# Side-chain swaps in a minibinder against serine O-acetyltransferase

The target was bacterial serine O-acetyltransferase, an enzyme of cysteine biosynthesis. Every structure and binding outcome described here was computed rather than measured.

Target sequence: MDKSVLFAHHGRGCTIVASKICENVVIFQNVSIGANLKYNKINAEWENVGNPIIARNVIIADGAKILGPIIIGENSVIGAGSIITKNIPANSVAYGVNQFKPKDENYDFIFNSNMINPQEIIEVNKKLVAKFNERNKTI

Starting minibinder, 89 residues: SLSPYAVTEEDENLSEDQLAEKAYFILDAMVDNIEKDKKAVKELKKDYKKALKILEKKLSEEEFLQNVAMIFSVLSKEDTKKVFKVLEQ

A model of the two together, with the target as the first chain:
């Protein structure tokens, strides 16, 4: 957990088990972050398939539940009382059960002011896969 | 495979969310090993590529790029630079 993480109301009522919590994350009271166990019928075993990862500048409002092997993208707001078991893109407002929308109608899920070199990130990763490989594109 | 980072054909049954998180952990392991174990880093790059290929099969280009951006949003600026060195080689 990064040193800059802020627990509102001293973390009252929180249970926090995360794989990573990045810088400038704010966590309100009564938040649960933890694993979401799955039963594997082949092995007849309960599997802990991973704990959540919270990217930088995320705000997690009162009573939110964030469960399982998911990533909460940077700059997102996780609304009060929401139940999140799916990945939330960057720059989103999450609410209800796994619902989300862009923070602003004009906000691009991919681009934000805090991400360094987004075009380089895109290009490097596209080169690793054939379907989206930059070498096959005309500028 | 005994490696927790190994990506196999069975991983095609993982959800997009599980694959994206696994891809992040592969990058994190890359950063941890970049100065310690070049063989480990080469294997992690192979596994990262395999994870991306599975995501490519499941996702549109826009969704694929959203997941890439989300994965990299967890890395620090310094760690992102280290990962770039590995992935561009």
């Amino acid at each position: 957990m990064d040193k800059s993480v802020l627990f509102a109301h001293h973390g009252r009522g929180c249970t926090i088990v995360a794989s990573k919590i990045c810088e400038n994350v704010v966590i309100f009271q009564n938040v649960s972050i933890g694993a979401n166990l799955k039963y594997n019928k082949i092995n007849a075993e309960w599997e802990n398939v991973g704990n959540p990862i919270i990217a930088r500048n995320v705000i997690i409002a009162d009573g939110a539940k964030i469960l399982g092997p998911i990533i909460i993208g940077e700059n997102s707001v996780i609304g009060a009382g929401s139940i999140i078991t799916k990945n939330i893109p960057a720059n989103s407002v999450a609410y209800g059960v796994n619902q989300f929308k862009p923070k602003d109608e004009n906000y691009d899920f991919i681009f934000n002011s805090n991400m360094i070199n987004p075009q380089e990130i895109i290009e490097v990763n596209k080169k690793l896969v054939a379907k989206f490989n930059e070498r096959n594109k005309t500028i | 495979s005994l490696s927790p980072y190994a990506v196999t054909e069975e991983d095609e049954n993982l959800s997009e969310d599980q694959l994206a998180e696994k891809a992040y952990f592969i990058l994190d392991a890359m950063v941890d090993n970049i100065e310690k174990d070049k063989k480990a880093v080469k294997e992690l790059k192979k596994d990262y590529k395999k994870a991306l290929k599975i995501l490519e099969k499941k996702l549109s280009e826009e969704e694929f790029l959203q997941n890439v951006a989300m994965i990299f949003s967890v890395l620090s600026k310094e760690d992102t630079k280290k990962v770039f060195k590995v992935l561009e080689q």

Binder helix 2 lay against target I53, P69 and N87, while helices 3 and 5 met the target helix carrying I121, V124, L128 and V129. Binder helix 4 reached both regions, as well as the target loop around I110. Each candidate was made from the best design so far, the current lead, and compared with it.

## 1. K45G and Q66L

Against the starting design, K45G with Q66L was predicted to bind worse. In helix 3, K45 had only grazed target L128, while Q66 in helix 4 had rested against target F109. The candidate could not be placed reliably, leaving the cause unclear.

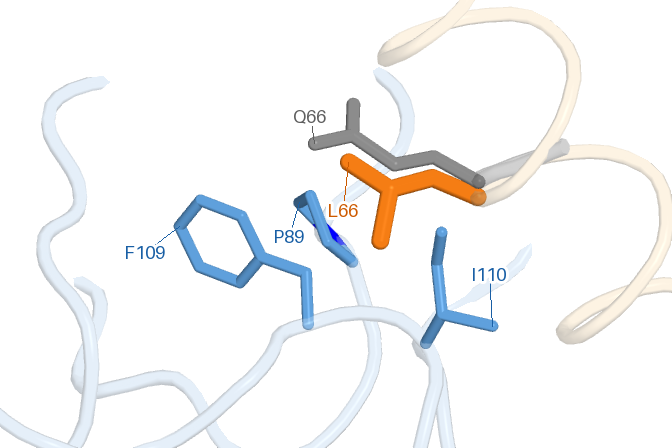
Q66L overlaid on the starting pose near target P89, F109 and I110, with the old side chain gray, the new one orange and target residues blue. Only one of the repeated predictions is pictured each time, with dashes for its possible hydrogen bonds; some don't hold up in repeat predictions, and the text doesn't count them.

## 2. E56A

The E56A variant showed improved predicted binding and became the current lead. In helix 3, glutamate had touched target V129 and K131, hydrogen-bonding to the latter's backbone. Alanine kept V129, added target F132 and bonded to K131 through its own backbone. A small nonpolar group probably suited this hydrophobic patch better than a charge.

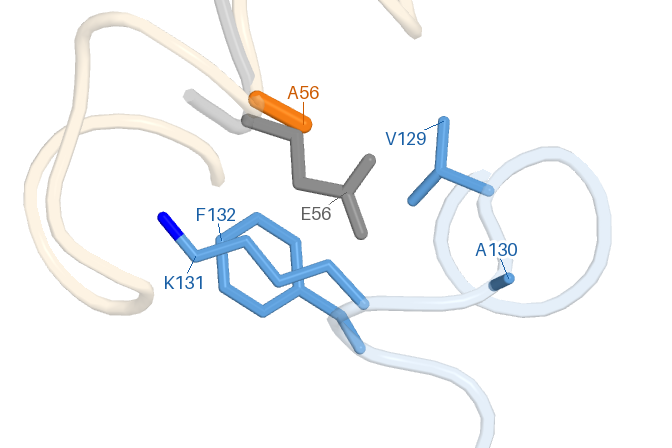
E56A beside target V129, K131 and F132.

## 3. A69L and S73L

With A69L and S73L, the modelled complex weakened sharply. In helix 4, A69 had sat against target I110 and M115, while S73 had touched target E74 and made a backbone hydrogen bond to target R56. No dependable pose emerged, but either leucine may have been too bulky.

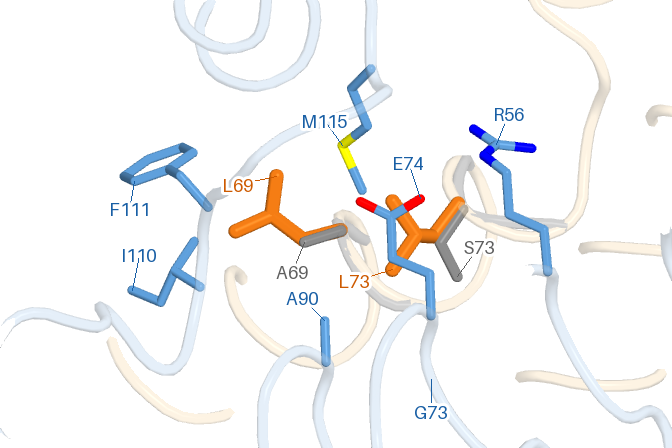
A69L and S73L overlaid on the lead's pose near target R56, E74, I110 and M115.

## 4. M70Y and S73K

Predicted affinity fell steeply with M70Y and S73K. The flexible M70 of helix 4 had lain against target I71 and N87. A rigid ring there, or a long lysine replacing serine, might have crowded the interface, though the candidate's placement was too uncertain to tell.

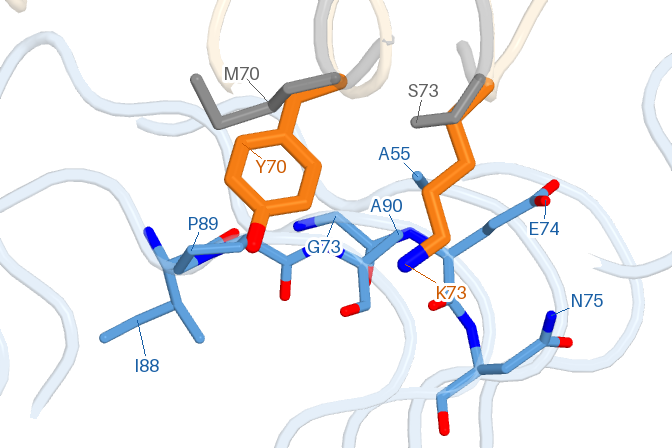
M70Y and S73K overlaid on the lead's pose near target E74, I88 and P89.

## 5. V74Q

Introduced alone, V74Q was a large setback for predicted binding. At the end of helix 4, valine had contacted target K20 and I53. Glutamine yielded no trustworthy pose, suggesting that a longer, polar side chain was a poor substitute at this nonpolar contact.

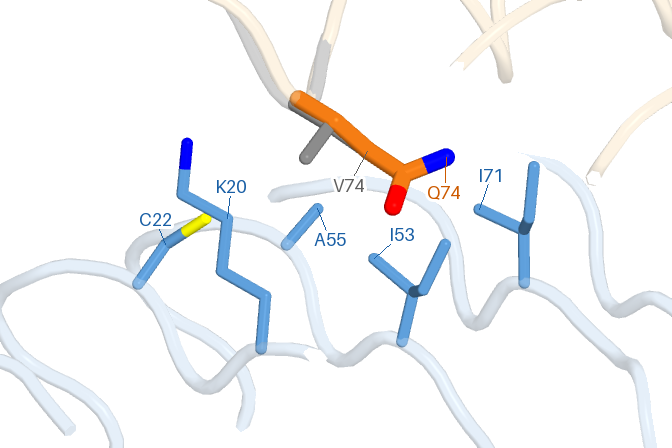
V74Q overlaid on the lead's pose near target K20, I53 and A55.

## 6. F72Y and S76D

Compared with the current lead, F72Y with S76D was predicted to be about equivalent, and neither swap was kept. Tyrosine preserved the helix 4 ring's contacts with target I121 and N125 and added a hydrogen bond to N125. Binder loop position 76 only brushed target R56 either way. Two new backbone hydrogen bonds elsewhere brought no evident net benefit.

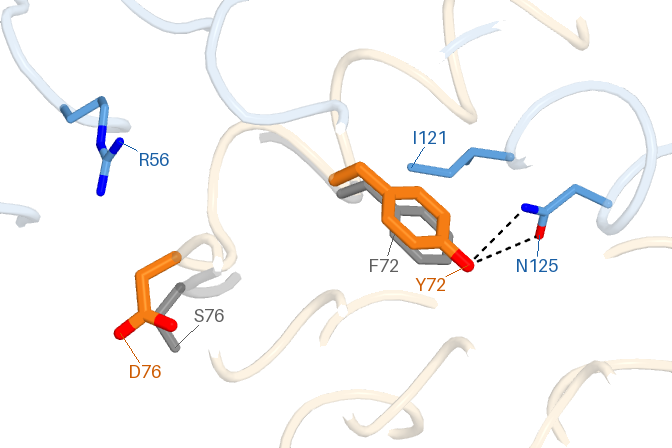
F72Y and S76D with target R56, I121 and N125.

## 7. M70N and V74W

The variant carrying M70N and V74W showed greatly reduced predicted binding and had no reliable pose. Asparagine may have lost methionine's nonpolar contact with target I71, and tryptophan may have overfilled valine's place beside target I53. Their effects could not be separated.

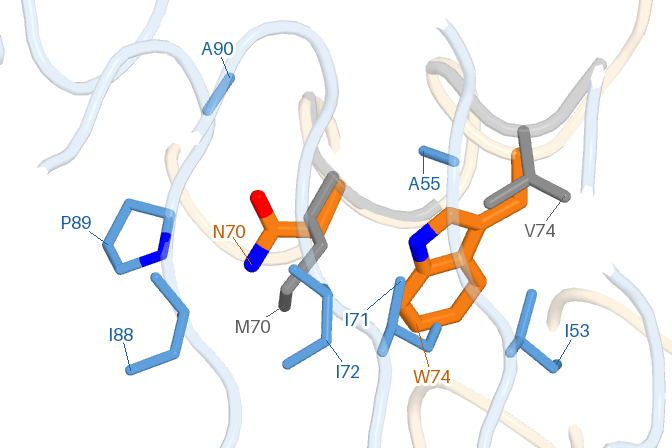
M70N and V74W overlaid on the lead's pose near target I53, I71 and P89.

## 8. E21R and F84L

Owing to E21R and F84L, the modelled complex strengthened greatly, and both were carried forward. In helix 2, glutamate had touched target I53 and P69. Arginine lay along target G50, P69 and I71, hydrogen-bonding to target S19 and the N51 backbone. In helix 5, leucine kept phenylalanine's contacts with target E120 and I121 and added V124. The new bonds, the altered packing or both could have helped.

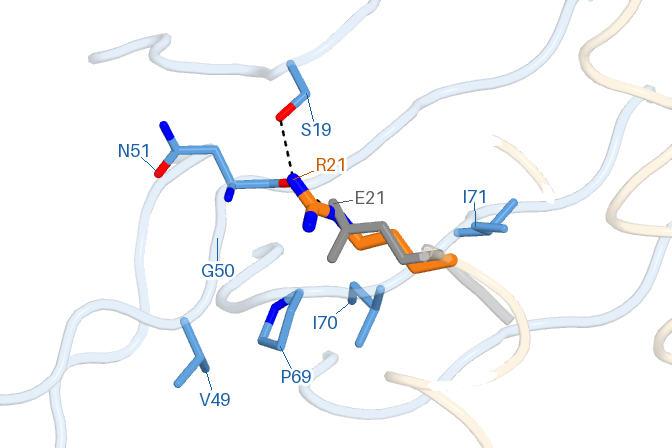
E21R among target S19, G50, N51, P69 and I71.

## 9. S60G and V74F

Predicted affinity decreased with S60G and V74F. Binder loop position 60 skimmed target F132 before and after. Phenylalanine spread beyond valine's partner, target I53, to neighbors including C22, A55 and I71, but binder L75 lost its backbone bond to target R56, and binder L52 lost target L128. The ring may have gained contacts at the expense of the surrounding fit.

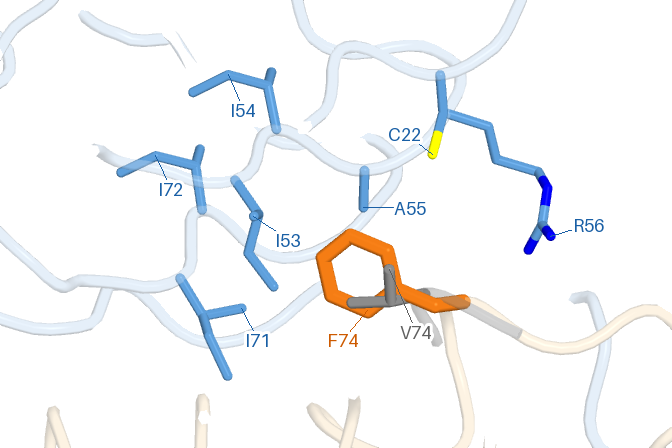
V74F among target C22, I53, A55, R56 and I71.

## 10. E61I

In this binder, E61I was a setback for predicted binding. The helix 4 glutamate had formed a salt bridge with target K126 and touched target F132. Isoleucine merely leaned on K126, and binder A56 lost its backbone bond to target K131. The charge pair probably helped anchor this end of the helix.

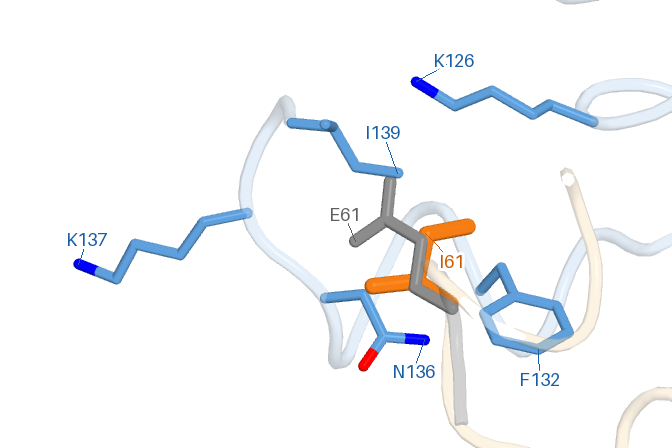
E61I near target K126, F132 and K137.

## 11. Y24E

Relative to the current lead, Y24E was predicted to bind worse. In helix 2, tyrosine had hydrogen-bonded to target K20 and touched target I53. Glutamate kept I53 and formed a salt bridge with K20, as did binder D28. However, binder R21 lost target G50 and I71, and binder F25 lost I53. This rearranged packing may have outweighed the new charge pairs.

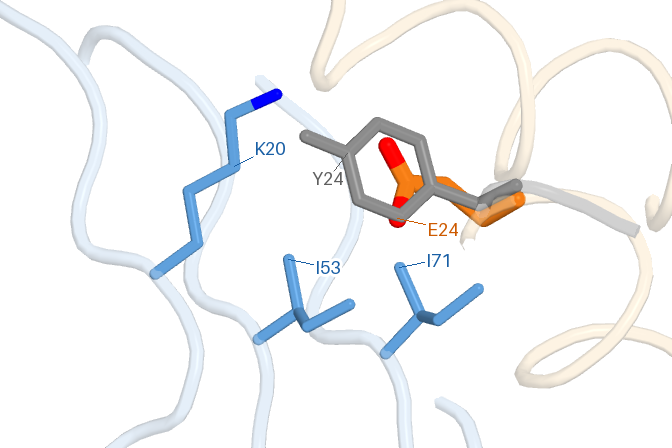
Y24E beside target K20, I53 and I71.

## 12. R21Y and L65K

The variant with R21Y and L65K showed improved predicted binding and became the current lead. Tyrosine kept the hydrogen bonds to target S19 and N51, trading contact with target I71 for I53 and I70. In helix 4, lysine retained leucine's contacts with target I110 and I122 but brought a like charge near target K126. The ring seemed the likelier contributor, although neither swap was tested alone.

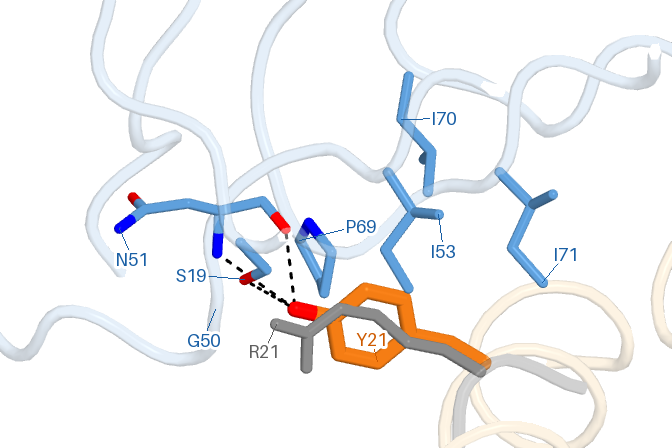
R21Y among target S19, N51, I53, P69 and I70.

## 13. K65R and V74L

With K65R and V74L, the modelled complex weakened. Arginine kept lysine's contacts and its closeness to target K126. Leucine reached beyond target I53 to A55 and I71, while binder D17 lost one hydrogen bond to target N87 and binder S73 lost its bond to the target E74 backbone. Extra bulk may again have disturbed neighboring interactions.

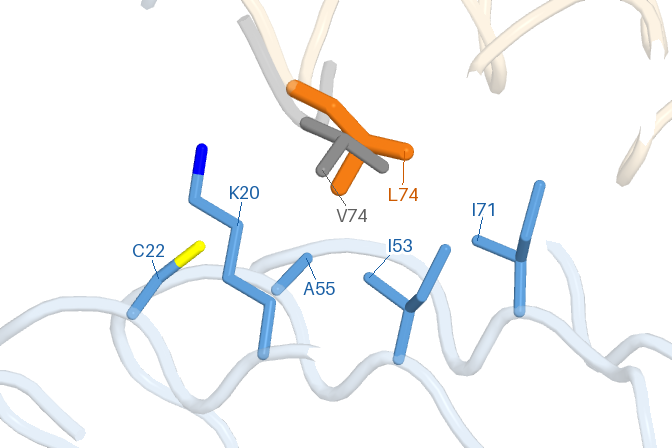
V74L beside target I53, A55 and I71.

## 14. D17Y and S73Y

Predicted affinity dropped sharply with D17Y and S73Y. In helix 2, Y17 still touched target K86 and N87 but lacked aspartate's hydrogen bonds to N87. Binder Y73 reached target A90 and M115 but gave up serine's bonds to target R56 and E74. The rings apparently could not replace these short polar links.

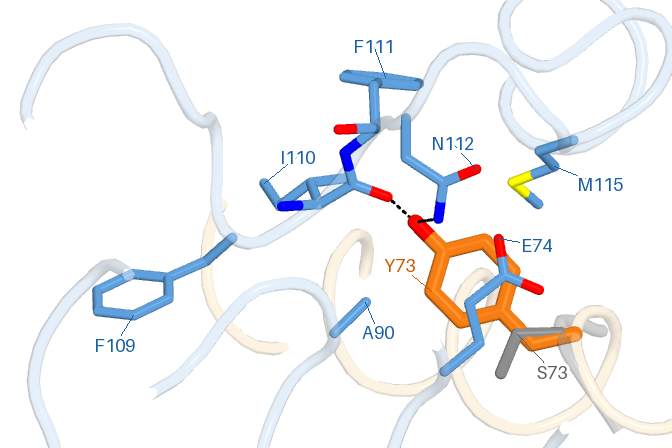
S73Y near target E74, A90, N112 and M115.

## 15. A69P and K81Y

Together, A69P and K81Y were a major setback for predicted binding. Proline shifted to target P118 and I122, losing alanine's contact with target I110 and backbone bond to target N112. Position 81 in helix 5 touched target I116 either way. Proline lacks a backbone NH and may have distorted helix 4, whose K65 and Q66 also lost their contacts with the target loop.

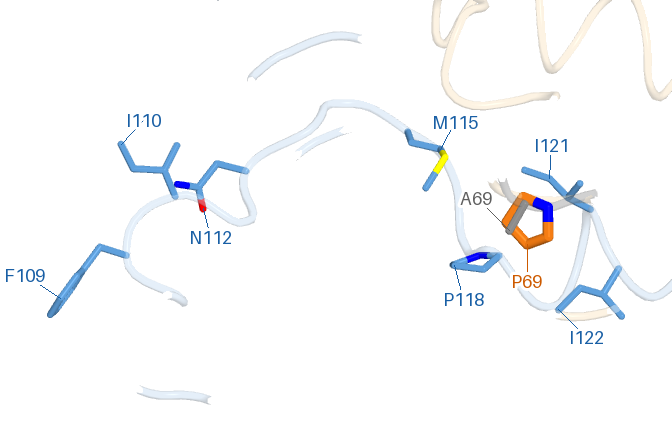
A69P near target I110, N112, P118 and I122.

## 16. F72Y and V74E

Against the current lead, F72Y with V74E was predicted to bind far worse. Tyrosine again hydrogen-bonded to target N125, but the position lost its backbone bond to target N114. Glutamate replaced valine against nonpolar target I53 and reached A55 without a charge partner. Since F72Y had been tolerated in candidate 6, that unpaired charge was the likelier cause.

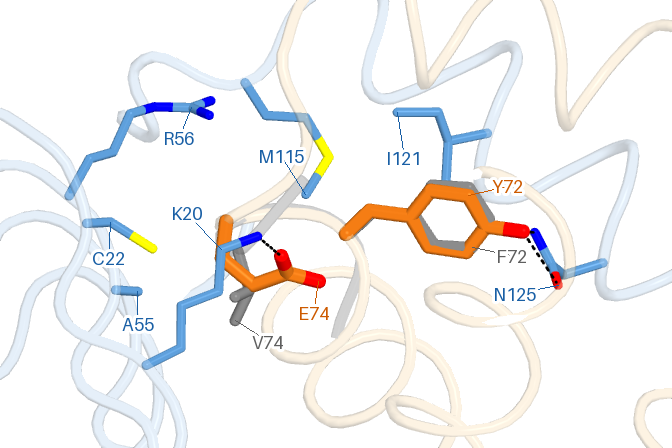
F72Y and V74E with target A55, M115, I121 and N125.

## The final design and what the target wants

Candidate 12 was the best overall. It carried E21Y, E56A, L65K and F84L relative to the start and was predicted to bind far better, with a confidently modelled interface.

Final sequence: SLSPYAVTEEDENLSEDQLAYKAYFILDAMVDNIEKDKKAVKELKKDYKKALKILAKKLSEEEFKQNVAMIFSVLSKEDTKKVLKVLEQ

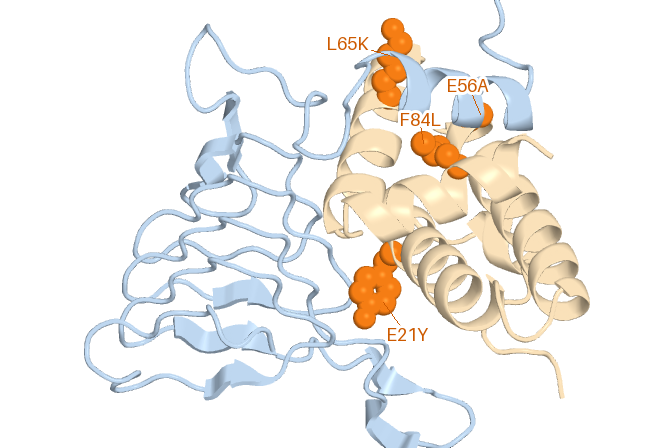
The whole final complex, with the target pale blue, the binder pale orange and side chains that differ from the start as orange spheres.

On binder helix 2, the predictions favored side chains combining packing with hydrogen bonds: tyrosine at 21 (or arginine, rather than glutamate) toward target S19 and N51, Y24 toward target K20, and D17 toward target N87. Around the target helix, they favored a small nonpolar residue at binder 56, an acid at 61 facing target K126, an aromatic ring at 72 and leucine at 84.

Binder helix 4 fared best with small A69 and S73, flexible M70 and compact, nonpolar V74. Most of these preferences came from paired swaps and remained inferences, but every candidate that replaced V74 fared worse. The predictions argued against added bulk at 69, 73 or 74, polarity at 74, proline within the helix, and extra contacts bought at the cost of existing hydrogen bonds.